# Recognition of a Rieske protein surface by a helical minibinder

The surface covered by this binder belongs to a bacterial Rieske (2Fe-2S) protein and is built from loops and the strands beside them. Proline, leucine and glycine make much of it nonpolar, while histidines, arginines and exposed backbone supply polar groups. The binder is a 71-residue minibinder with four helices.

Target sequence: MSEFVAVAQADSVAEGEGRTVEVRGRRFALWRVEGAFHAIDDACPHRGGPLGAGVLQDGRVHCPLHGWAFDPRTGACLSNPERPVACYPTKVEDGVVWIDLQSSQNV

Starting binder sequence: SDAYYFERYREILANGEAWRLLREFFDRNPAPRSDEEFFDNLLRYLDRNRGRSPVLEAWYELYRAYWQAIQ

In silico complex, binder last:
């Protein structure tokens, strides 16, 4: 069962840009990569560093605290494959980015 | 607690200068081999830049304190 919630205006996020978004007390890292939006948990599984405040380099989101690298499309952790983050479906409708809070990948 | 440090990092990295410096750091240091290597590299980088503004000074001090706390 899906539950899409609005989190950002699409044109407020530039290509290669990310940000932390908060909805219903949960924080997500929203990243724009190759024209598409990707949402993963904001808290890095290492020590909770904010992935939305990190940096996208060569298709990887780096946590600003310890540099752990994540694929924003899948939530896979390249620095420690045993510690992925959840990745959430997104869509853009009428210029607004939505995240599906009920459907996650990489459990 | 870790939550204290994370909120302060979030506030610091909302600053455009700090964010650009972090991006430049990762451009030059794309693949740290360990947490220790990452911390050493980033602390040296921040130390070189801390005098440029109060935000960068705060970032350096916060990051150094965080690293000390988790040793």
């Amino acid at each position: 069962m899906s539950e899409f919630v609005a989190v950002a205006q699409a044109d407020s996020v530039a290509e290669g840009e990310g940000r932390t978004v908060e909805v219903r007390g949960r924080r997500f890292a929203l990243w724009r990569v190759e024209g598409a939006f990707h949402a993963i948990d904001d808290a890095c599984p290492h020590r909770g560093g904010p992935l939305g405040a990190g940096v996208l380099q060569d298709g990887r989101v780096h946590c600003p605290l310890h540099g752990w690298a994540f694929d924003p499309r899948t939530g896979a952790c390249l620095s420690n494959p045993e510690r992925p983050v959840a990745c959430y479906p997104t869509k853009v409708e009428d210029g607004v980015v939505w995240i599906d809070l009920q459907s996650s990948q990489n459990v | 607690s870790d939550a204290y440090y994370f909120e302060r990092y979030r506030e610091i990295l909302a600053n455009g200068e700090a964010w650009r410096l972090l991006r430049e750091f990762f451009d030059r240091n794309p693949a740290p081999r360990s947490d220790e290597e990452f911390f050493d590299n980033l602390l040296r980088y921040l130390d070189r830049n801390r005098g440029r503004s109060p935000v960068l000074e705060a970032w350096y001090e916060l990051y150094r304190a965080y690293w000390q706390a988790i040793q």

Every structure described here is computed, and every gain, loss or unchanged result is likewise an estimate rather than a measurement. Each variant is made from the running best and ranked against it.

## Helices 1 and 2 along the target's loops and strands

Phe6Ile, in binder helix 1, gives a large predicted gain and becomes the running best. The starting design cannot be placed on the target with confidence, so there are no reliable Phe6 contacts to compare. Ile6 rests against Gly48 and Leu65 of the target, bridging two loops. Glycine lets a partner approach its backbone closely, and a compact aliphatic side chain may fit this space better than a rigid ring.

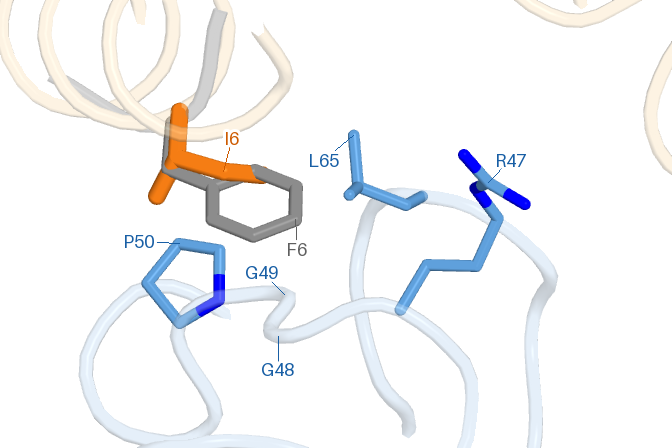
Phe6Ile, with the old side chain in gray, the new one in orange, and target residues Arg47 to Pro50 and Leu65 in blue. In every panel, a dashed line is a polar contact in that particular model; only those that persist from model to model count as bonds in the text.

In helix 2, Trp19Asn brings a predicted gain and is carried forward. Tryptophan only grazes target Glu17 and Gly54, and asparagine is similarly peripheral beside target Ala53 and Gly54. Elsewhere, binder Arg23 meets target Val55, while binder Asp35 loses a hydrogen bond to target Trp68. A small polar residue probably suits a position where the target offers little burial.

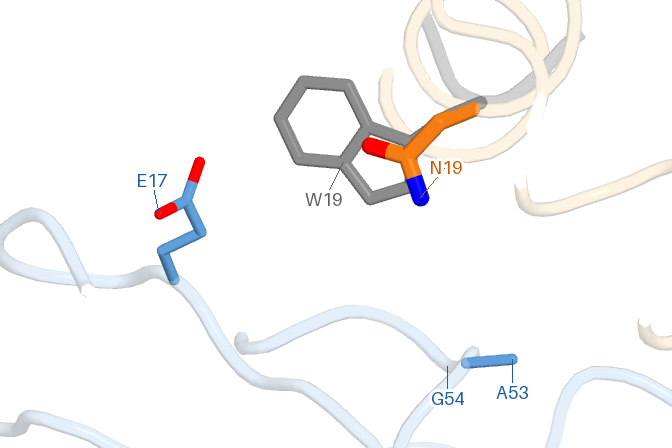
Trp19Asn beside target Glu17, Ala53 and Gly54.

Ile6Tyr produces a large predicted loss, so isoleucine stays. The tyrosine lies against target Pro50 instead of Gly48 and Leu65. Other helix 1 contacts go too: binder Glu7 and Arg10 disengage from target Arg27, and binder Tyr9 loses its hydrogen bond to the backbone of target Pro64. New contacts from helices 2 and 4 do not compensate. Together with the phenylalanine result, this suggests that position 6 accommodates aromatic rings poorly.

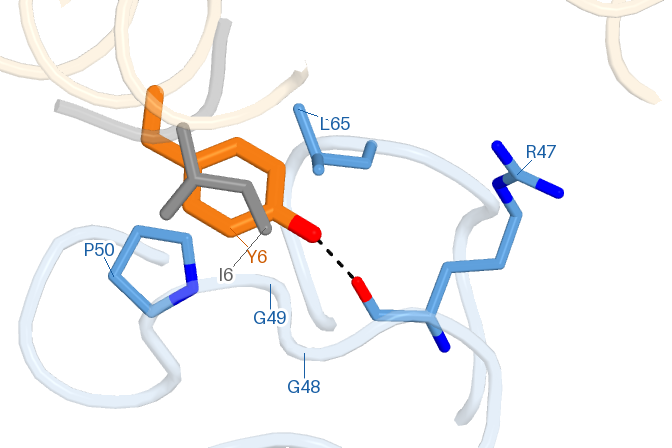
Ile6Tyr with target Gly48, Pro50 and Leu65.

A predicted loss follows Arg23Tyr, which is set aside. Both side chains lean on target Val55, so the contacts leave the difference unexplained.

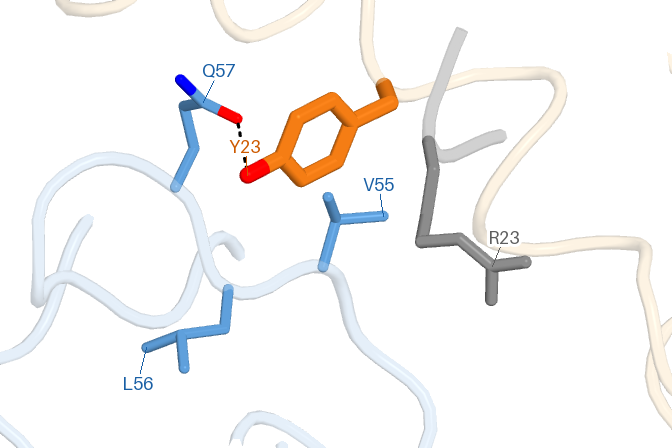
Arg23Tyr alongside target Val55, Leu56 and Gln57.

The binder mutation Asp27Arg leaves the prediction essentially unchanged and is not retained. Aspartate makes only glancing contact with target Gln57, whereas the arginine variant forms a backbone hydrogen bond with it. Tolerance of a charge reversal suggests that this side chain matters little to the interface.

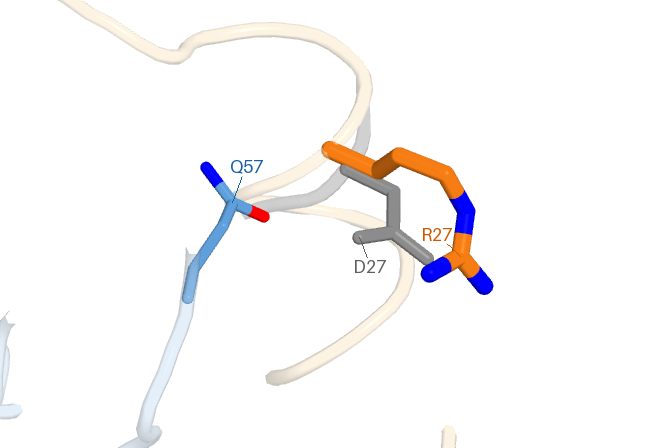
Binder Asp27Arg near target Gln57.

With Asn19Val, the predicted loss is large, and asparagine remains. Marginal contact with target Ala53 and Gly54 gives way to marginal contact with Val55. The greater change is remote: as with Ile6Tyr, helix 1 loses its links to target Arg27 and the Pro64 backbone, while helix 4 picks up contacts. Valine is nonpolar and, being branched at its beta carbon, a modest helix former. Either property could unsettle the binder at this peripheral site.

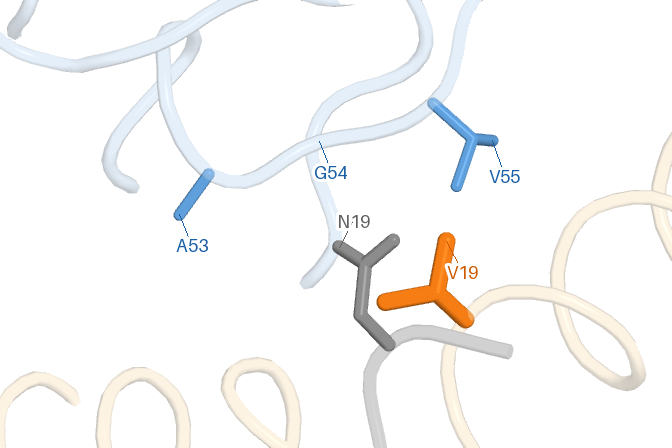
Asn19Val beside target Ala53, Gly54 and Val55.

## Around the target's Pro64–His66 loop

Tyr9Leu yields a predicted gain and joins the running best. Leucine keeps the contacts with target Pro64 and Leu65 but cannot make tyrosine's hydrogen bond to the Pro64 backbone. Binder Tyr63 takes over that bond, leaving the backbone of target Leu65, and binder Pro32 settles against target Gly67. An aliphatic side chain seems a good match for this nonpolar pair of loop residues.

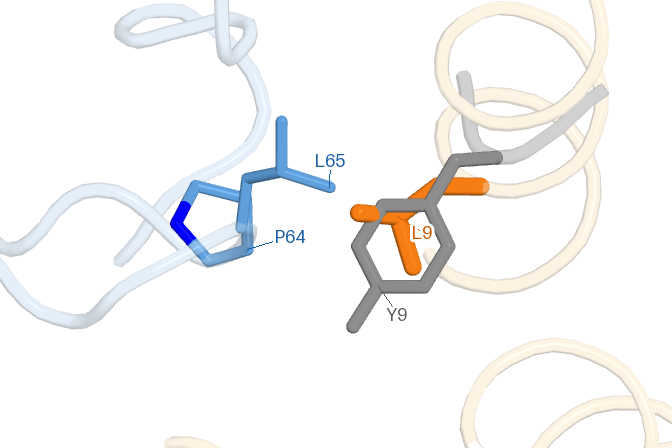
Tyr9Leu facing target Pro64 and Leu65.

Phe38Trp/Tyr66Asn, in helices 3 and 4, incurs a large predicted loss and is discarded. Binder Phe38 covers target Leu65, His66 and Gly67; tryptophan instead meets Val55, His62 and Gly67 and hydrogen-bonds to Gln57. Binder Tyr66 hydrogen-bonds to target Arg47 and lies against Leu65 and His66, whereas asparagine finds no lasting partner. The whole binder shifts on the target. Either mutation could be responsible, and this variant cannot separate them.

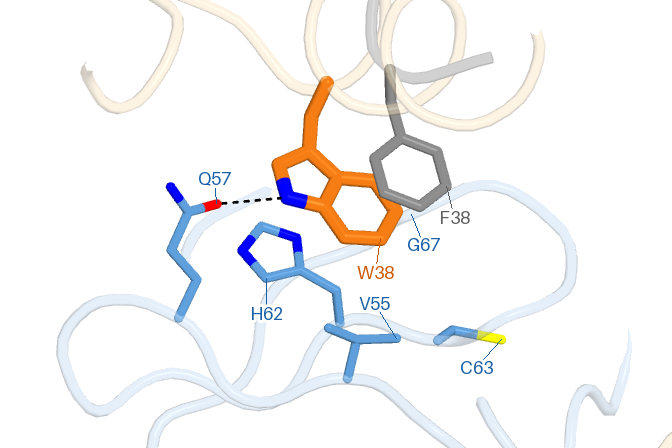
Phe38Trp, with the old binder superimposed on the new pose, among target Val55, Gln57, His62, Cys63 and Gly67.

Asn19Asp is predicted to be neutral, leaving the running best as it is. Asparagine now brushes target Gly54 and Val55, and aspartate only Gly54; binder Asp2 also gains contact with target Arg47. Both small polar residues fare better here than tryptophan or valine, consistent with a largely exposed position.

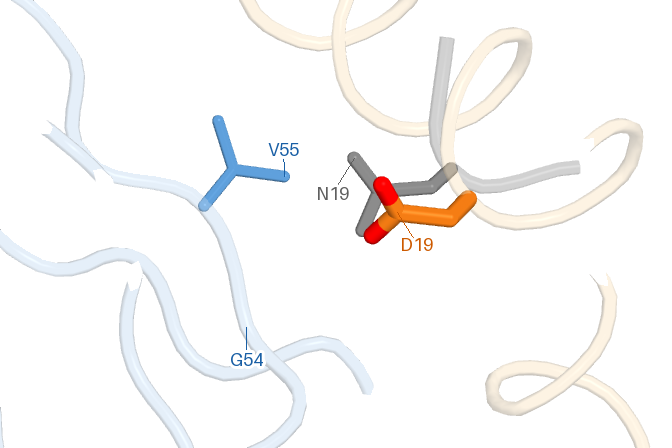
Asn19Asp near target Gly54 and Val55.

Ile6Val gives neither a predicted gain nor a loss, and isoleucine is kept. Of the target residues now touching Ile6, namely Gly48, Pro50 and Leu65, valine reaches only Pro50. Meanwhile, binder Tyr63 engages target Leu65 and binder Asp2 meets target Arg47. Compact aliphatic shape appears to matter more at position 6 than exact length.

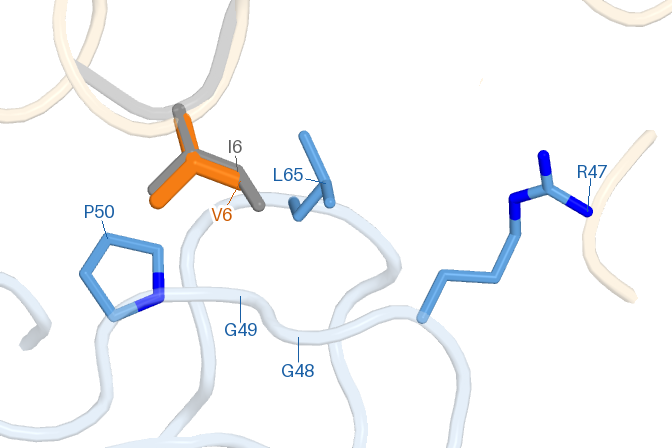
Ile6Val with target Gly48, Pro50 and Leu65.

Phe38Gln results in a predicted loss and is dropped. Glutamine retains contact with target His66 but gives up Leu65 and Gly67. Among other rearrangements, binder Tyr66 loses its hydrogen bond to target Arg47 and binder Asp35 gains one to target Trp68. A flexible polar chain is probably a poor substitute for a broad nonpolar ring over this loop.

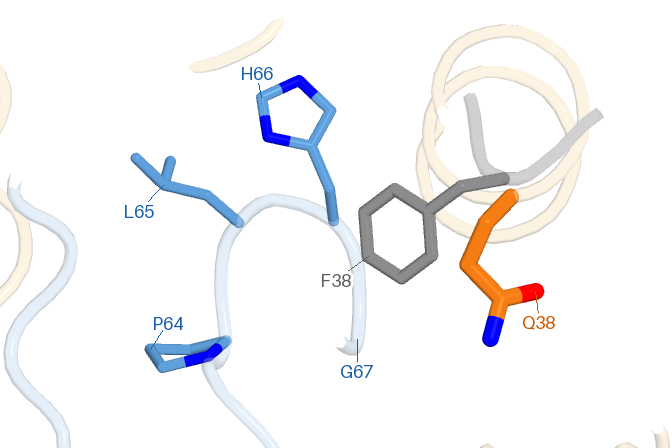
Phe38Gln against target Pro64, Leu65, His66 and Gly67.

For Phe26Tyr/Ile70Met, the outcome is a large predicted loss, and neither mutation is kept. Binder Tyr26 preserves the ring's contacts with target Val55, His62 and Gly67, adding backbone-mediated hydrogen bonds with Gln57 and Cys63. Binder residue 70 moves from target Arg47 to His66, and the hydrogen bond from binder Tyr66 to Arg47 disappears. The cost cannot be assigned to either mutation alone, but additional hydrogen bonds evidently do not guarantee a better design.

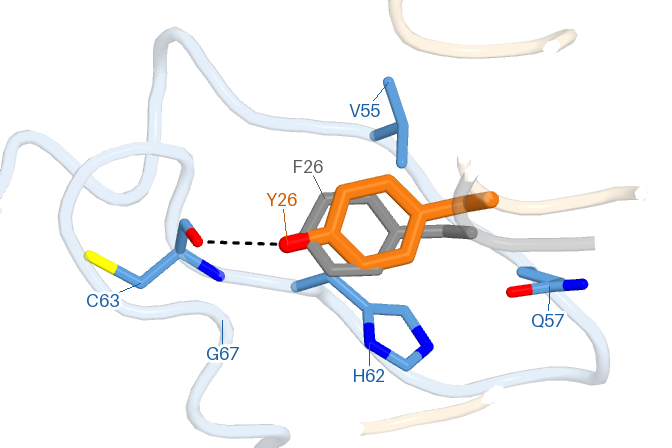
Phe26Tyr among target Val55, Gln57, His62, Cys63 and Gly67.

## Helices 3 and 4 and the target's Arg47 and Leu65

Tyr66Ser causes a large predicted loss, so tyrosine stays. Serine keeps neither the hydrogen bond to target Arg47 nor the contacts with Leu65 and His66, and binder Pro32 and Tyr63 also lose contacts. Tyrosine probably works by covering one loop with its ring while reaching another with its hydroxyl. Removing it could therefore account for much of the Phe38Trp/Tyr66Asn result.

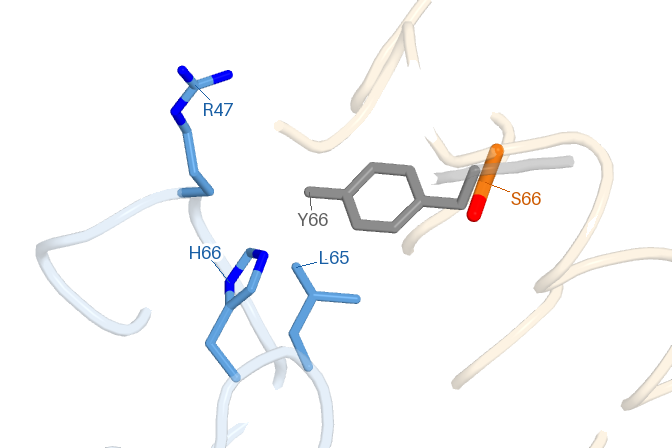
Tyr66Ser with target Arg47, Leu65 and His66.

Asp27Arg/Tyr63Met delivers a predicted gain, and both mutations enter the running best. Binder residue 27 only skims target Gln57, before and after. Binder Met63 exchanges tyrosine's hydrogen bond to the target Pro64 backbone for nonpolar contact with Leu65, and binder Tyr66 adds a hydrogen bond to target His66. The neutrality of Asp27Arg alone points toward position 63, although that comparison comes from an earlier running best.

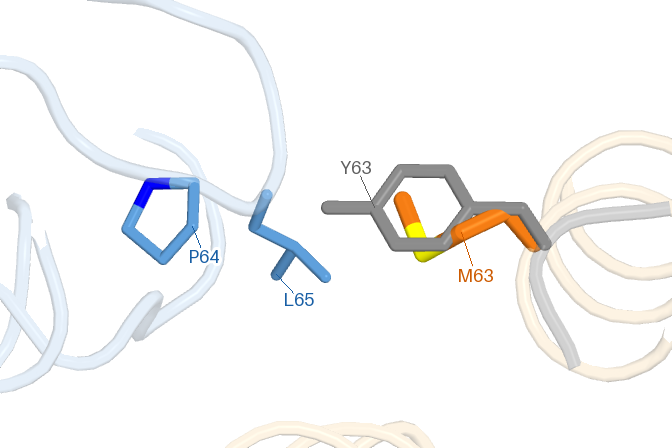
Tyr63Met beside target Pro64 and Leu65.

No appreciable change is predicted for Tyr45Phe, which is not adopted. Neither ring at this helix 3 position makes sustained contact with the target, and the hydroxyl appears dispensable.

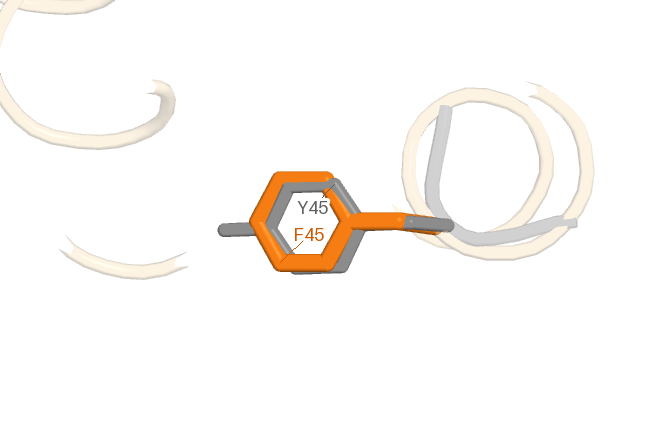
Tyr45Phe, with no target residue close enough to draw.

Met63Ile also comes out level in the prediction, and methionine stays. Isoleucine loses the contact with target Leu65 and makes no persistent replacement. That contact is thus unlikely to explain the Asp27Arg/Tyr63Met gain by itself; replacing the tyrosine with an aliphatic residue may matter more.

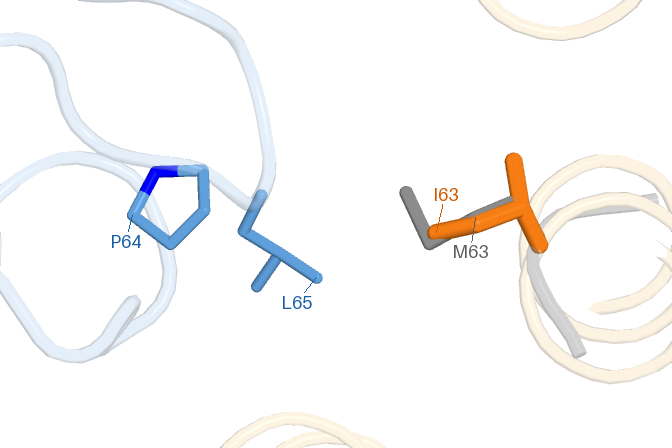
Met63Ile beside target Pro64 and Leu65.

## Helix 1 and the target's Arg27

Glu7His/Leu9Phe leads to a predicted loss and is not carried forward. Binder Glu7 forms a salt bridge with target Arg27, whereas histidine has no stable partner. Binder Phe9 keeps leucine's contact with target Leu65 but loses Pro64, and binder Tyr66 loses its hydrogen bonds to target Arg47 and His66. The missing charge pair and the return of a ring at position 9 are both plausible causes.

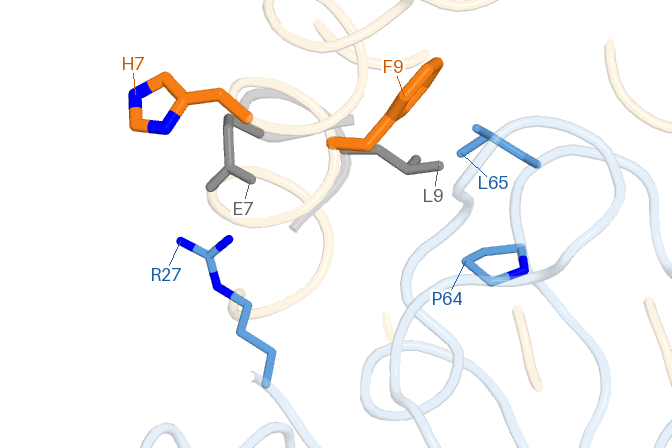
Glu7His/Leu9Phe with target Arg27, Pro64 and Leu65.

## The interface as a whole

The best design overall is Phe6Ile/Tyr9Leu/Trp19Asn/Asp27Arg/Tyr63Met. It shows a large predicted gain over the start, and its interface is modelled with confidence.

Final binder sequence: SDAYYIERLREILANGEANRLLREFFRRNPAPRSDEEFFDNLLRYLDRNRGRSPVLEAWYELMRAYWQAIQ

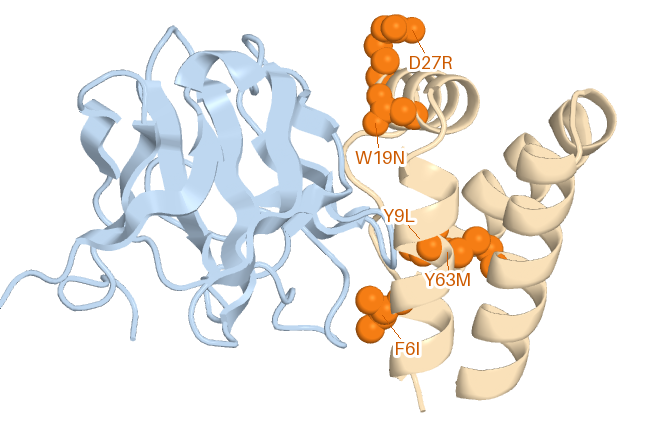
The final complex, with the target in pale blue, the binder in pale orange, and side chains that differ from the start as orange spheres.

The predictions favor a binder that surrounds the target's Pro64–His66 loop with largely nonpolar side chains. On helix 1 these are best aliphatic: isoleucine or valine at position 6 and leucine at 9. Aromatic rings serve elsewhere, with binder Phe38 over target Leu65 to Gly67 and binder Tyr66 linking that loop to target Arg47. Binder Phe26 covers target Val55 and His62, though its contribution is never tested alone.

Around this core, the favored design pairs binder Asp2, Glu7 and Arg10 with the opposite charges of target Arg47, Arg27 and Asp42, respectively; no variant isolates these salt bridges. On the binder, the predictions also prefer arginine to tyrosine at 23, a small polar residue at 19 and, more tentatively, an aliphatic one at 63. They disfavor rings at 6 and probably 9, nonpolar residues at 19, and smaller polar replacements for the rings at 38 and 66.